The target was DNA gyrase inhibitor 2 from Dickeya dadantii.

Target sequence: MTLRFDVAPPKKVHCLRVIGPYYQSVPDGFQKLMAWSQEQQLPWTETLAFYWDDPSETEQDQLRADVALVLPEGTAIGENTLGVREETVPGGLFAVLHTIVSNGEFAKAWNELYDLIAQNGYKPARGICFESYLCDGSSGNWEIEIWQSVDPNDGAQ

Starting minibinder: SEEFKSSANSFLYGFYIFMLQNLIKEVKNPEEKAELERLLERLKVADPEEFKKLMARAMAILRRN

The two are predicted to dock like this:
């Protein structure tokens, strides 16, 4: 497990909105997105998931996420029958936790990231948070990076 | 290519395992829960043909609940 702070450039992503309990909606979304990419023979370099709602504050059936692919620059995209959107993730300062998630305990990893952000004199910024998947997860263990935009903590500086 | 196809399938299997890990938490019948947990461990090491068979069996058990 390793924490770092990066200033990242903007990132173009190709994303599909999903709605529902995250453990169901995200896999379903990736199934559709991967089928879409295979149909068009699109290479991809990263797989990401963006989470827009807090499960403690939003009903399970209303939780919004985006599943996403990063494609090589200049990749031509054909007919968009699935409704995949091209979006630009803003650049900026991010806290990045590199970790391994076991037993599907993604929430534990996010809680650890937020604790580490506070301990290092930062606070979560309003903006972007996402998971980047560094392995296929078929073993039941996921090597991931968790990205959260951050600002310096005014009271701690 | 077969490597590309295999890579995409393995990524999706990881998410189906994650989905199953969460659905098992809701199962109340202890015999069915234990069977699902055994299927889950087999899924982690299954080849593609075995994965499809085991997942179908797991989903059939879940539908009864």
């Amino acid at each position: 497990m390793t924490l770092r702070f990066d200033v990242a450039p903007p990132k173009k992503v190709h994303c599909l909105r999903v709605i529902g309990p995250y453990y169901q909606s995200v896999p379903d979304g990736f199934q559709k997105l991967m089928a879409w990419s295979q149909e068009q023979q699109l290479p991809w370099t990263e797989t990401l998931a963006f989470y827009w709602d807090d499960p403690s504050e939003t009903e399970q059936d209303q939780l919004r996420a985006d599943v996403a692919l990063v494609l090589p620059e200049g990749t031509a995209i054909g007919e968009n029958t699935l409704g995949v959107r091209e979006e630009t993730v803003p650049g900026g300062l991010f806290a990045v936790l590199h970790t391994i998630v076991s037993n599907g305990e993604f929430a534990k990893a996010w809680n650890e990231l937020y604790d580490l952000i506070a301990q290092n004199g930062y606070k979560p910024a309003r903006g972007i948070c996402f998971e980047s998947y560094l392995c296929d997860g078929s073993s039941g263990n996921w090597e991931i990076e968790i990205w959260q935009s951050v600002d310096p903590n005014d009271g701690a500086q | 290519s077969e490597e590309f196809k295999s890579s995409a399938n393995s990524f999706l299997y990881g998410f189906y395992i994650f989905m199953l890990q969460n659905l098992i938490k809701e199962v109340k019948n202890p015999e069915e829960k234990a069977e699902l947990e055994r299927l889950l461990e087999r899924l982690k090491v299954a080849d593609p043909e075995e994965f499809k068979k085991l997942m179908a069996r797991a989903m059939a058990i879940l539908r009864r609940n």

All structures and binding effects described here were predicted by computation, and none was measured.

The mutant S10A/Y16F/F18W gave a large loss in predicted affinity. In the starting binder's first helix, S10 lay against target D136, Y16 hydrogen-bonded to target Q31, and F18 met target Y23, G104 and F106. The mutant could not be placed reliably, so no single edit could be blamed.

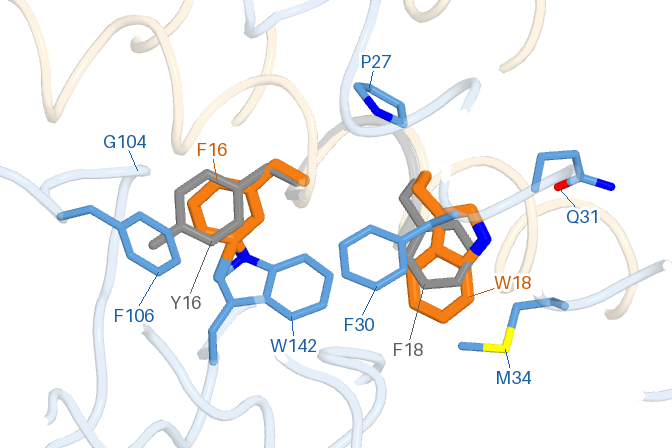
F18W and Y16F near target Q31, G104 and F106, with the old binder laid onto the new pose, old side chains gray, new ones orange and target residues blue. These views use one predicted model apiece and draw its polar contacts as dashes; the description keeps to bonds found in a majority of the models.

The sequence containing F11V/L12W/F15Y was predicted to bind far more loosely. Binder F11, L12 and F15 had covered a largely hydrophobic patch including target F30, M34, Y133 and W142. No dependable pose remained, perhaps because shrinking one side chain and enlarging two spoiled their joint fit.

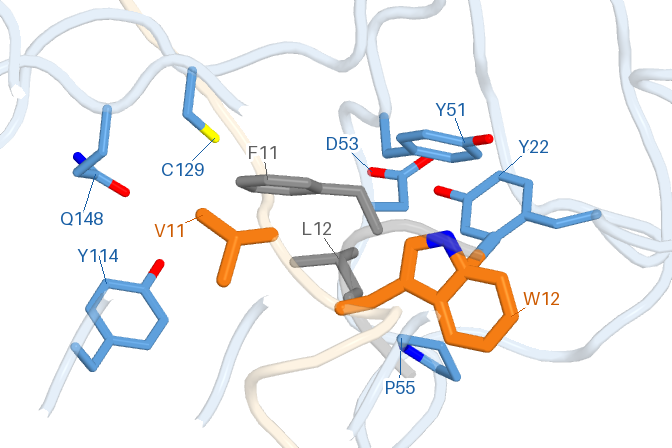
F11V and L12W, with the old binder laid onto the new pose and target Y22, Y51 and P55 drawn.

I17H/F18I weakened the modelled interaction and left the binder's placement uncertain. Binder I17 had rested on target S138, and F18 against the rings of target Y23 and F106. Either added polarity or the lost aromatic ring could have been responsible.

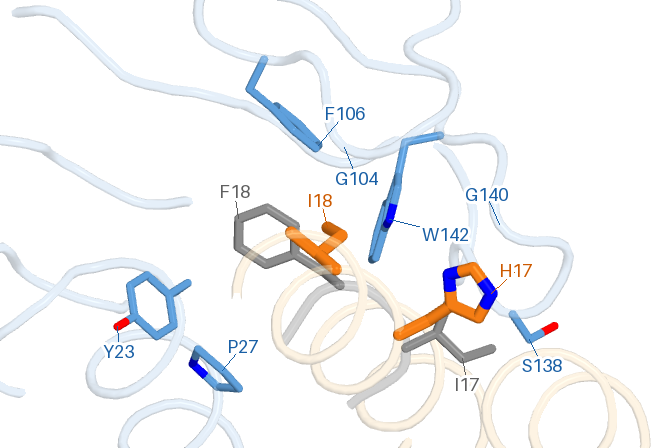
F18I and I17H with target Y23, F106 and S138.

The binder carrying F4M/N22E outperformed the start in predicted binding and became the running best. Binder F4 had only grazed the target, whereas the flexible M4 settled against target L42. Binder E22 kept asparagine's contact with target Y23. Better packing may have helped, but the edits were not separated.

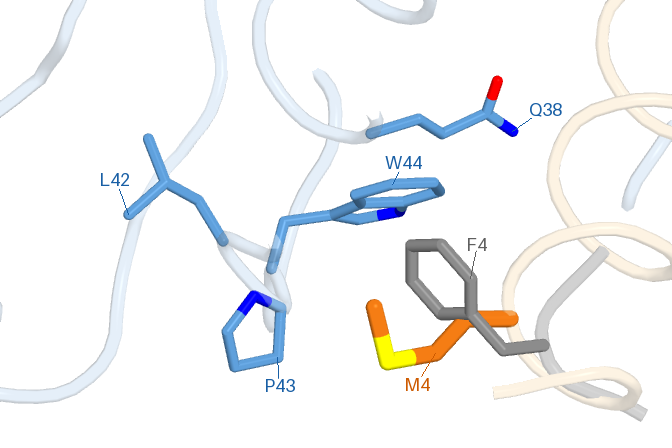
F4M with target Q38, L42, P43 and W44.

What F11Y/F15L did to computed binding was weaken it greatly, leaving no credible pose. Both binder phenylalanines had contacted target F30, Y133 and W142. Burying a hydroxyl there could have been costly, as could filling the space with a shorter, branched leucine.

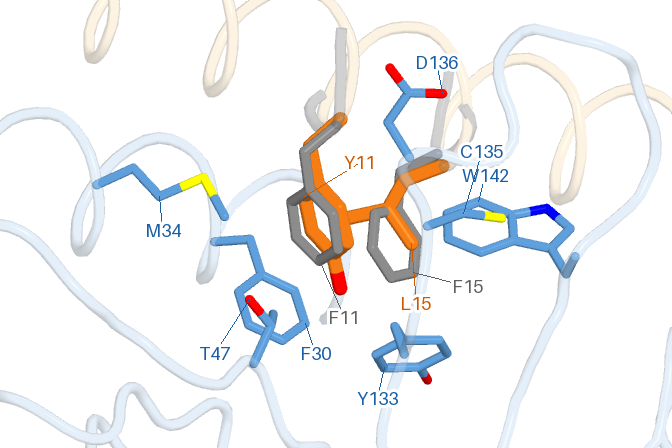
F11Y and F15L with target F30, Y133 and W142.

With F18W/M19R, the predicted association improved, and both edits were carried forward. Binder W18 kept phenylalanine's partners and extended its larger ring system to target Y22, V26 and P27. Binder R19 traded methionine's contact with target Y23 for packing on Q24 and a salt bridge to D28. Broader burial and charge pairing plausibly both contributed.

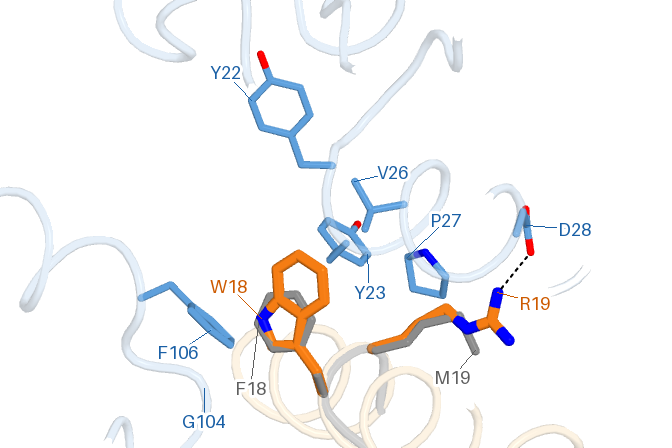
F18W and M19R with target Y22, V26, P27 and D28.

The mutant S10T/F11L lost predicted affinity. The binder adopted a different pose: its residue 10 left target D136 for D54 and P55, while its L11 abandoned the hydrophobic patch and merely brushed target Y22.

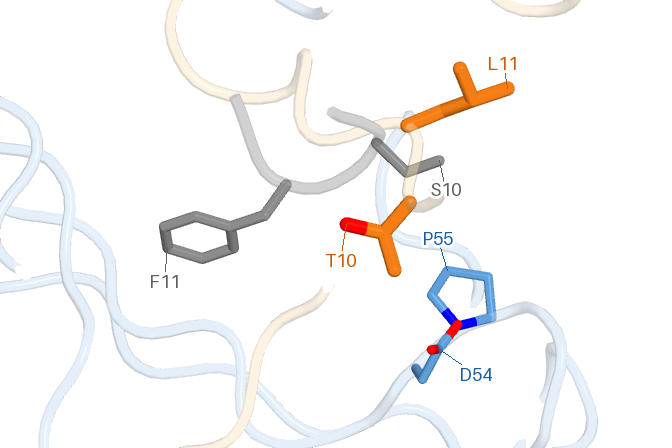
F11L and S10T with target D54 and P55, the old binder laid onto the new pose.

The sequence containing K5H/F11L was predicted to bind about as tightly as the running best and was not kept. Binder L11 retained target T47, D136 and W142 but lost F30, M34 and Y133. Binder H5 hydrogen-bonded to target Q38, which lysine had scarcely reached, possibly offsetting that loss. Leucine was thus tolerable here, casting suspicion on S10T in the preceding mutant.

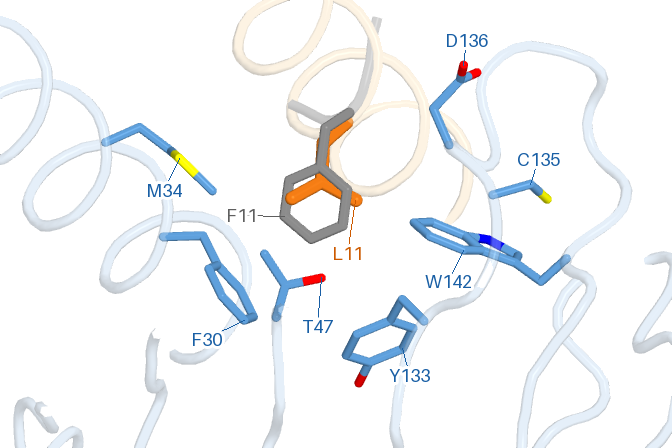
F11L with target F30, M34, T47 and W142.

R19T/E22F left the modelled interaction about as strong, and the running best stood. Binder T19 gave up the salt bridge to target D28 but hydrogen-bonded to the backbone of target Y23, a residue that binder F22 contacted as glutamate had. Elsewhere, hydrogen bonds formed to target Q38 and N103, while binder L12 lost target M34. These changes may have cancelled out.

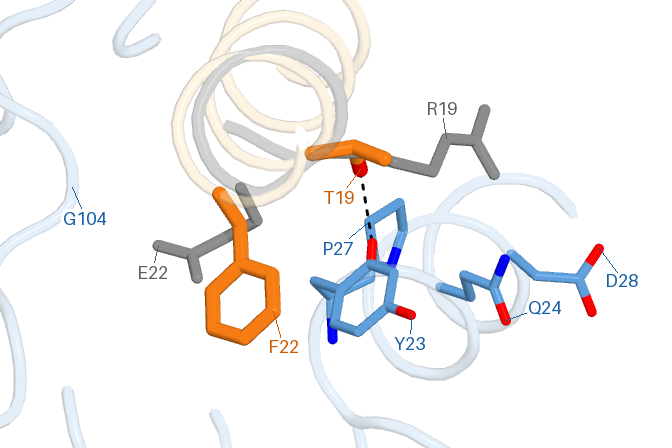
R19T and E22F with target Y23, Q24 and D28.

The binder carrying S10A/G14Q fell far short of the running best in predicted binding and had no trustworthy pose. Binder G14 had skimmed target G137, S138 and W142, so glutamine may have lacked room. Alanine also removed the serine hydroxyl beside target D136.

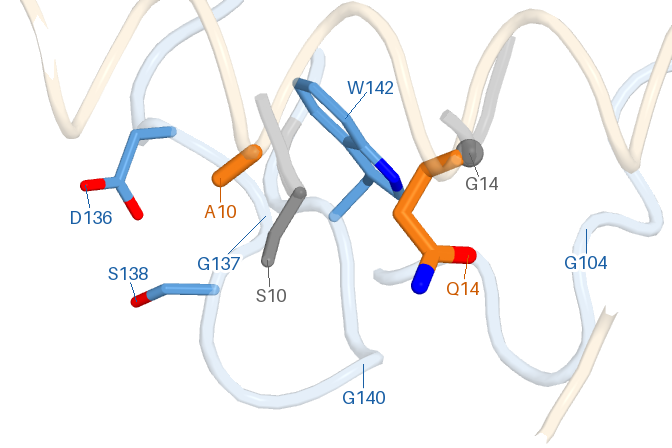
S10A and G14Q with target D136, G137, S138 and W142, the old binder laid onto the new pose.

The effect of F15M on computed binding was to strengthen it, and this lone edit joined the running best. Binder M15 kept target P27, F30, Y133 and W142 and lost V26, so the contacts did not explain the gain. An unbranched, flexible side chain may simply have fitted more easily among the target's rings.

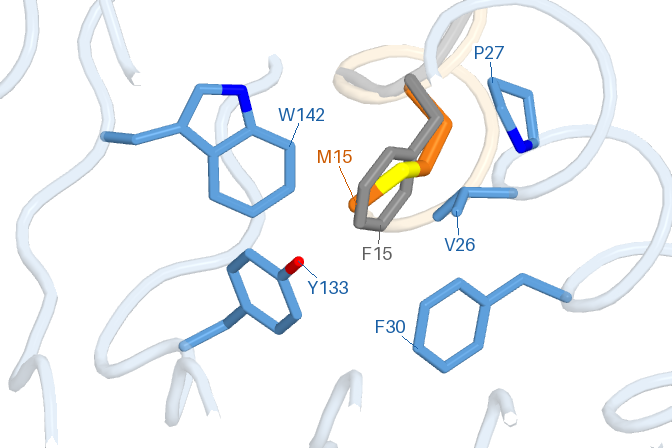
F15M with target V26, P27, F30, Y133 and W142.

With G14K/E22D, the predicted association deteriorated sharply, and no reliable placement emerged. Aspartate shortened a binder side chain that had rested on target Y23, while lysine added bulk where glycine had closely approached target D136, G137, S138 and W142. Crowding at binder position 14 was again a plausible cause.

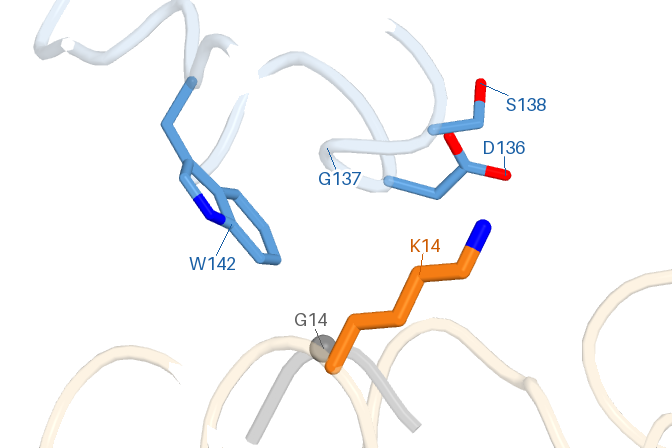
G14K with target D136, G137, S138 and W142.

The mutant M15W/W18I showed a loss in predicted affinity. Binder W15 kept methionine's partners and added target V26, but I18 made only glancing contacts where tryptophan had spanned target Y22, Y23, V26, P27, G104 and F106. Binder Q21 also lost its hold on target N103 and G104. The contacts pointed toward position 18, although W15 might also have fitted poorly.

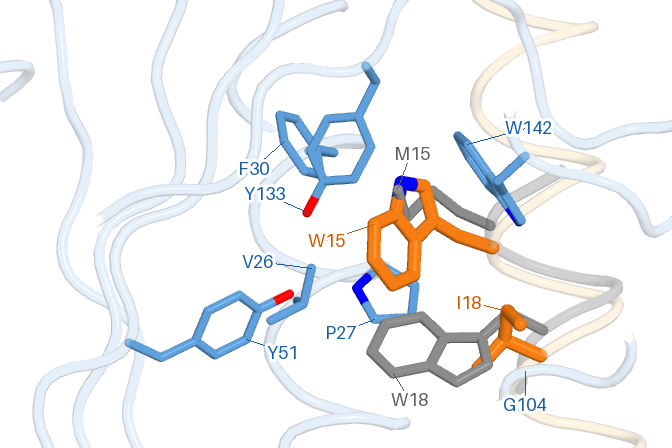
M15W and W18I with target V26, F30, G104 and W142.

The sequence containing S10H/F11M was expected to bind much more loosely. Yet binder H10 still met target D136, and M11 kept all of phenylalanine's partners. Binder W18 lost target G104, but other contacts appeared, leaving the size of the decline unexplained.

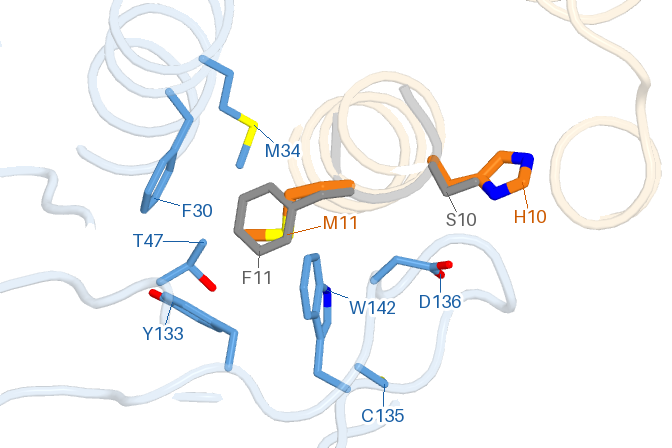
F11M and S10H with target F30, M34, D136 and W142.

S10A/Y16K greatly weakened the modelled interaction. Binder A10 stayed against target D136, K16 failed to keep tyrosine's hydrogen bond to target Q31, and W18 again lost target G104. Every mutant replacing binder S10 had fared poorly, suggesting a preference for a small polar residue there, though another edit always came with it.

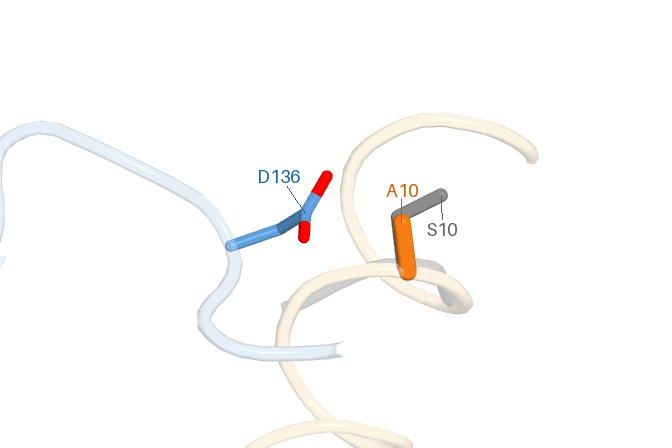
S10A with target D136.

The binder carrying R19Y/E26R/K44Q underperformed the running best in predicted binding. Its Y19 lay against target Y23 and Q24 without the salt bridge to D28, and its R26 newly reached target Y23. On the second helix, binder Q44 kept lysine's contacts with target S139 and G140. Losing the charge pair, and binder F11's contact with target D136, may have outweighed new hydrogen bonds elsewhere.

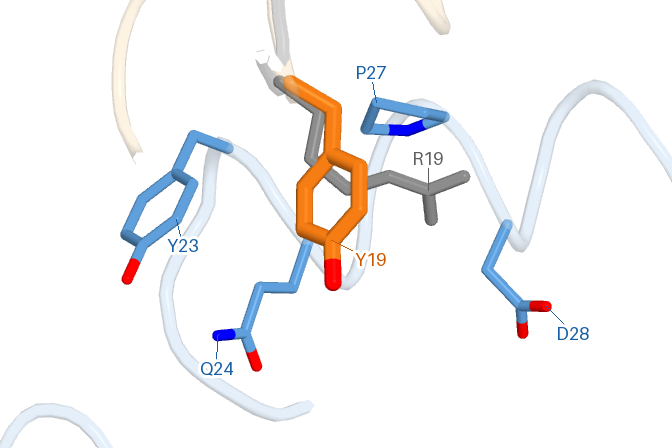
R19Y with target Y23, Q24, P27 and D28.

What K5E/S7R/A8M did to computed binding was strengthen it slightly, making this mutant the running best. Binder E5 packed against target Q38, which lysine had only grazed. Binder R7 kept serine's contact with target W44 and added a hydrogen bond to its backbone, while M8 offered a larger side chain to alanine's partners, target M34 and Q38. Any of these could have supplied the small gain.

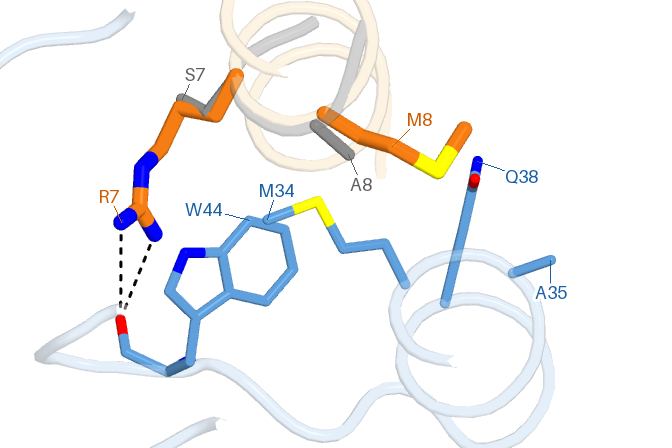
A8M and S7R with target M34, A35, Q38 and W44.

With R7L, the predicted association deteriorated, so arginine stayed. Binder L7 had no lasting target contact, losing both the packing and the hydrogen bond at target W44, and binder E5 lost target Q38. This single edit suggested that the position benefited from arginine's reach and hydrogen-bond donors.

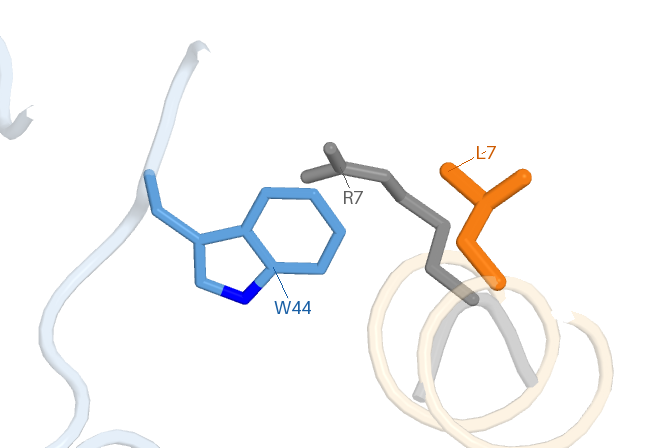
R7L with target W44.

The best design overall carried F4M/K5E/S7R/A8M/F15M/F18W/M19R/N22E. It was predicted to bind far better than the start, through a confidently modelled interface.

Final sequence: SEEMESRMNSFLYGMYIWRLQELIKEVKNPEEKAELERLLERLKVADPEEFKKLMARAMAILRRN

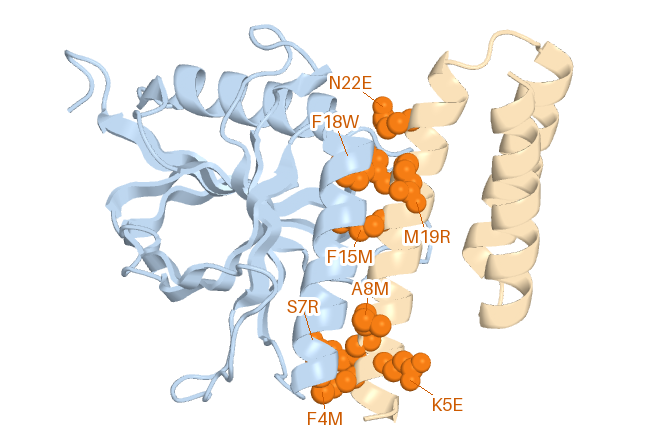
The whole final complex, with the target pale blue, the binder pale orange and side chains differing from the start as orange spheres.

The predictions favored a binder whose first helix laid hydrophobic side chains at positions 11, 12 and 15 across target F30, M34, Y133 and W142. Phenylalanine suited position 11, although leucine was tolerated in one pairing, and methionine beat phenylalanine at 15. At binder position 18, they favored a broad aromatic residue, with tryptophan reaching both target F106 and the helix bearing Y23 and P27.

Around this core, they favored arginine at binder position 7 for the backbone of target W44. Arginine at 19 paired with target D28, though threonine did about as well when accompanied by E22F. The unedited binder Q21 supplied a hydrogen bond to the backbone of target G104.

On the evidence of combined edits only, the predictions argued against replacing binder S10 or Y16, putting a long side chain in place of G14, or reducing position 18 to isoleucine.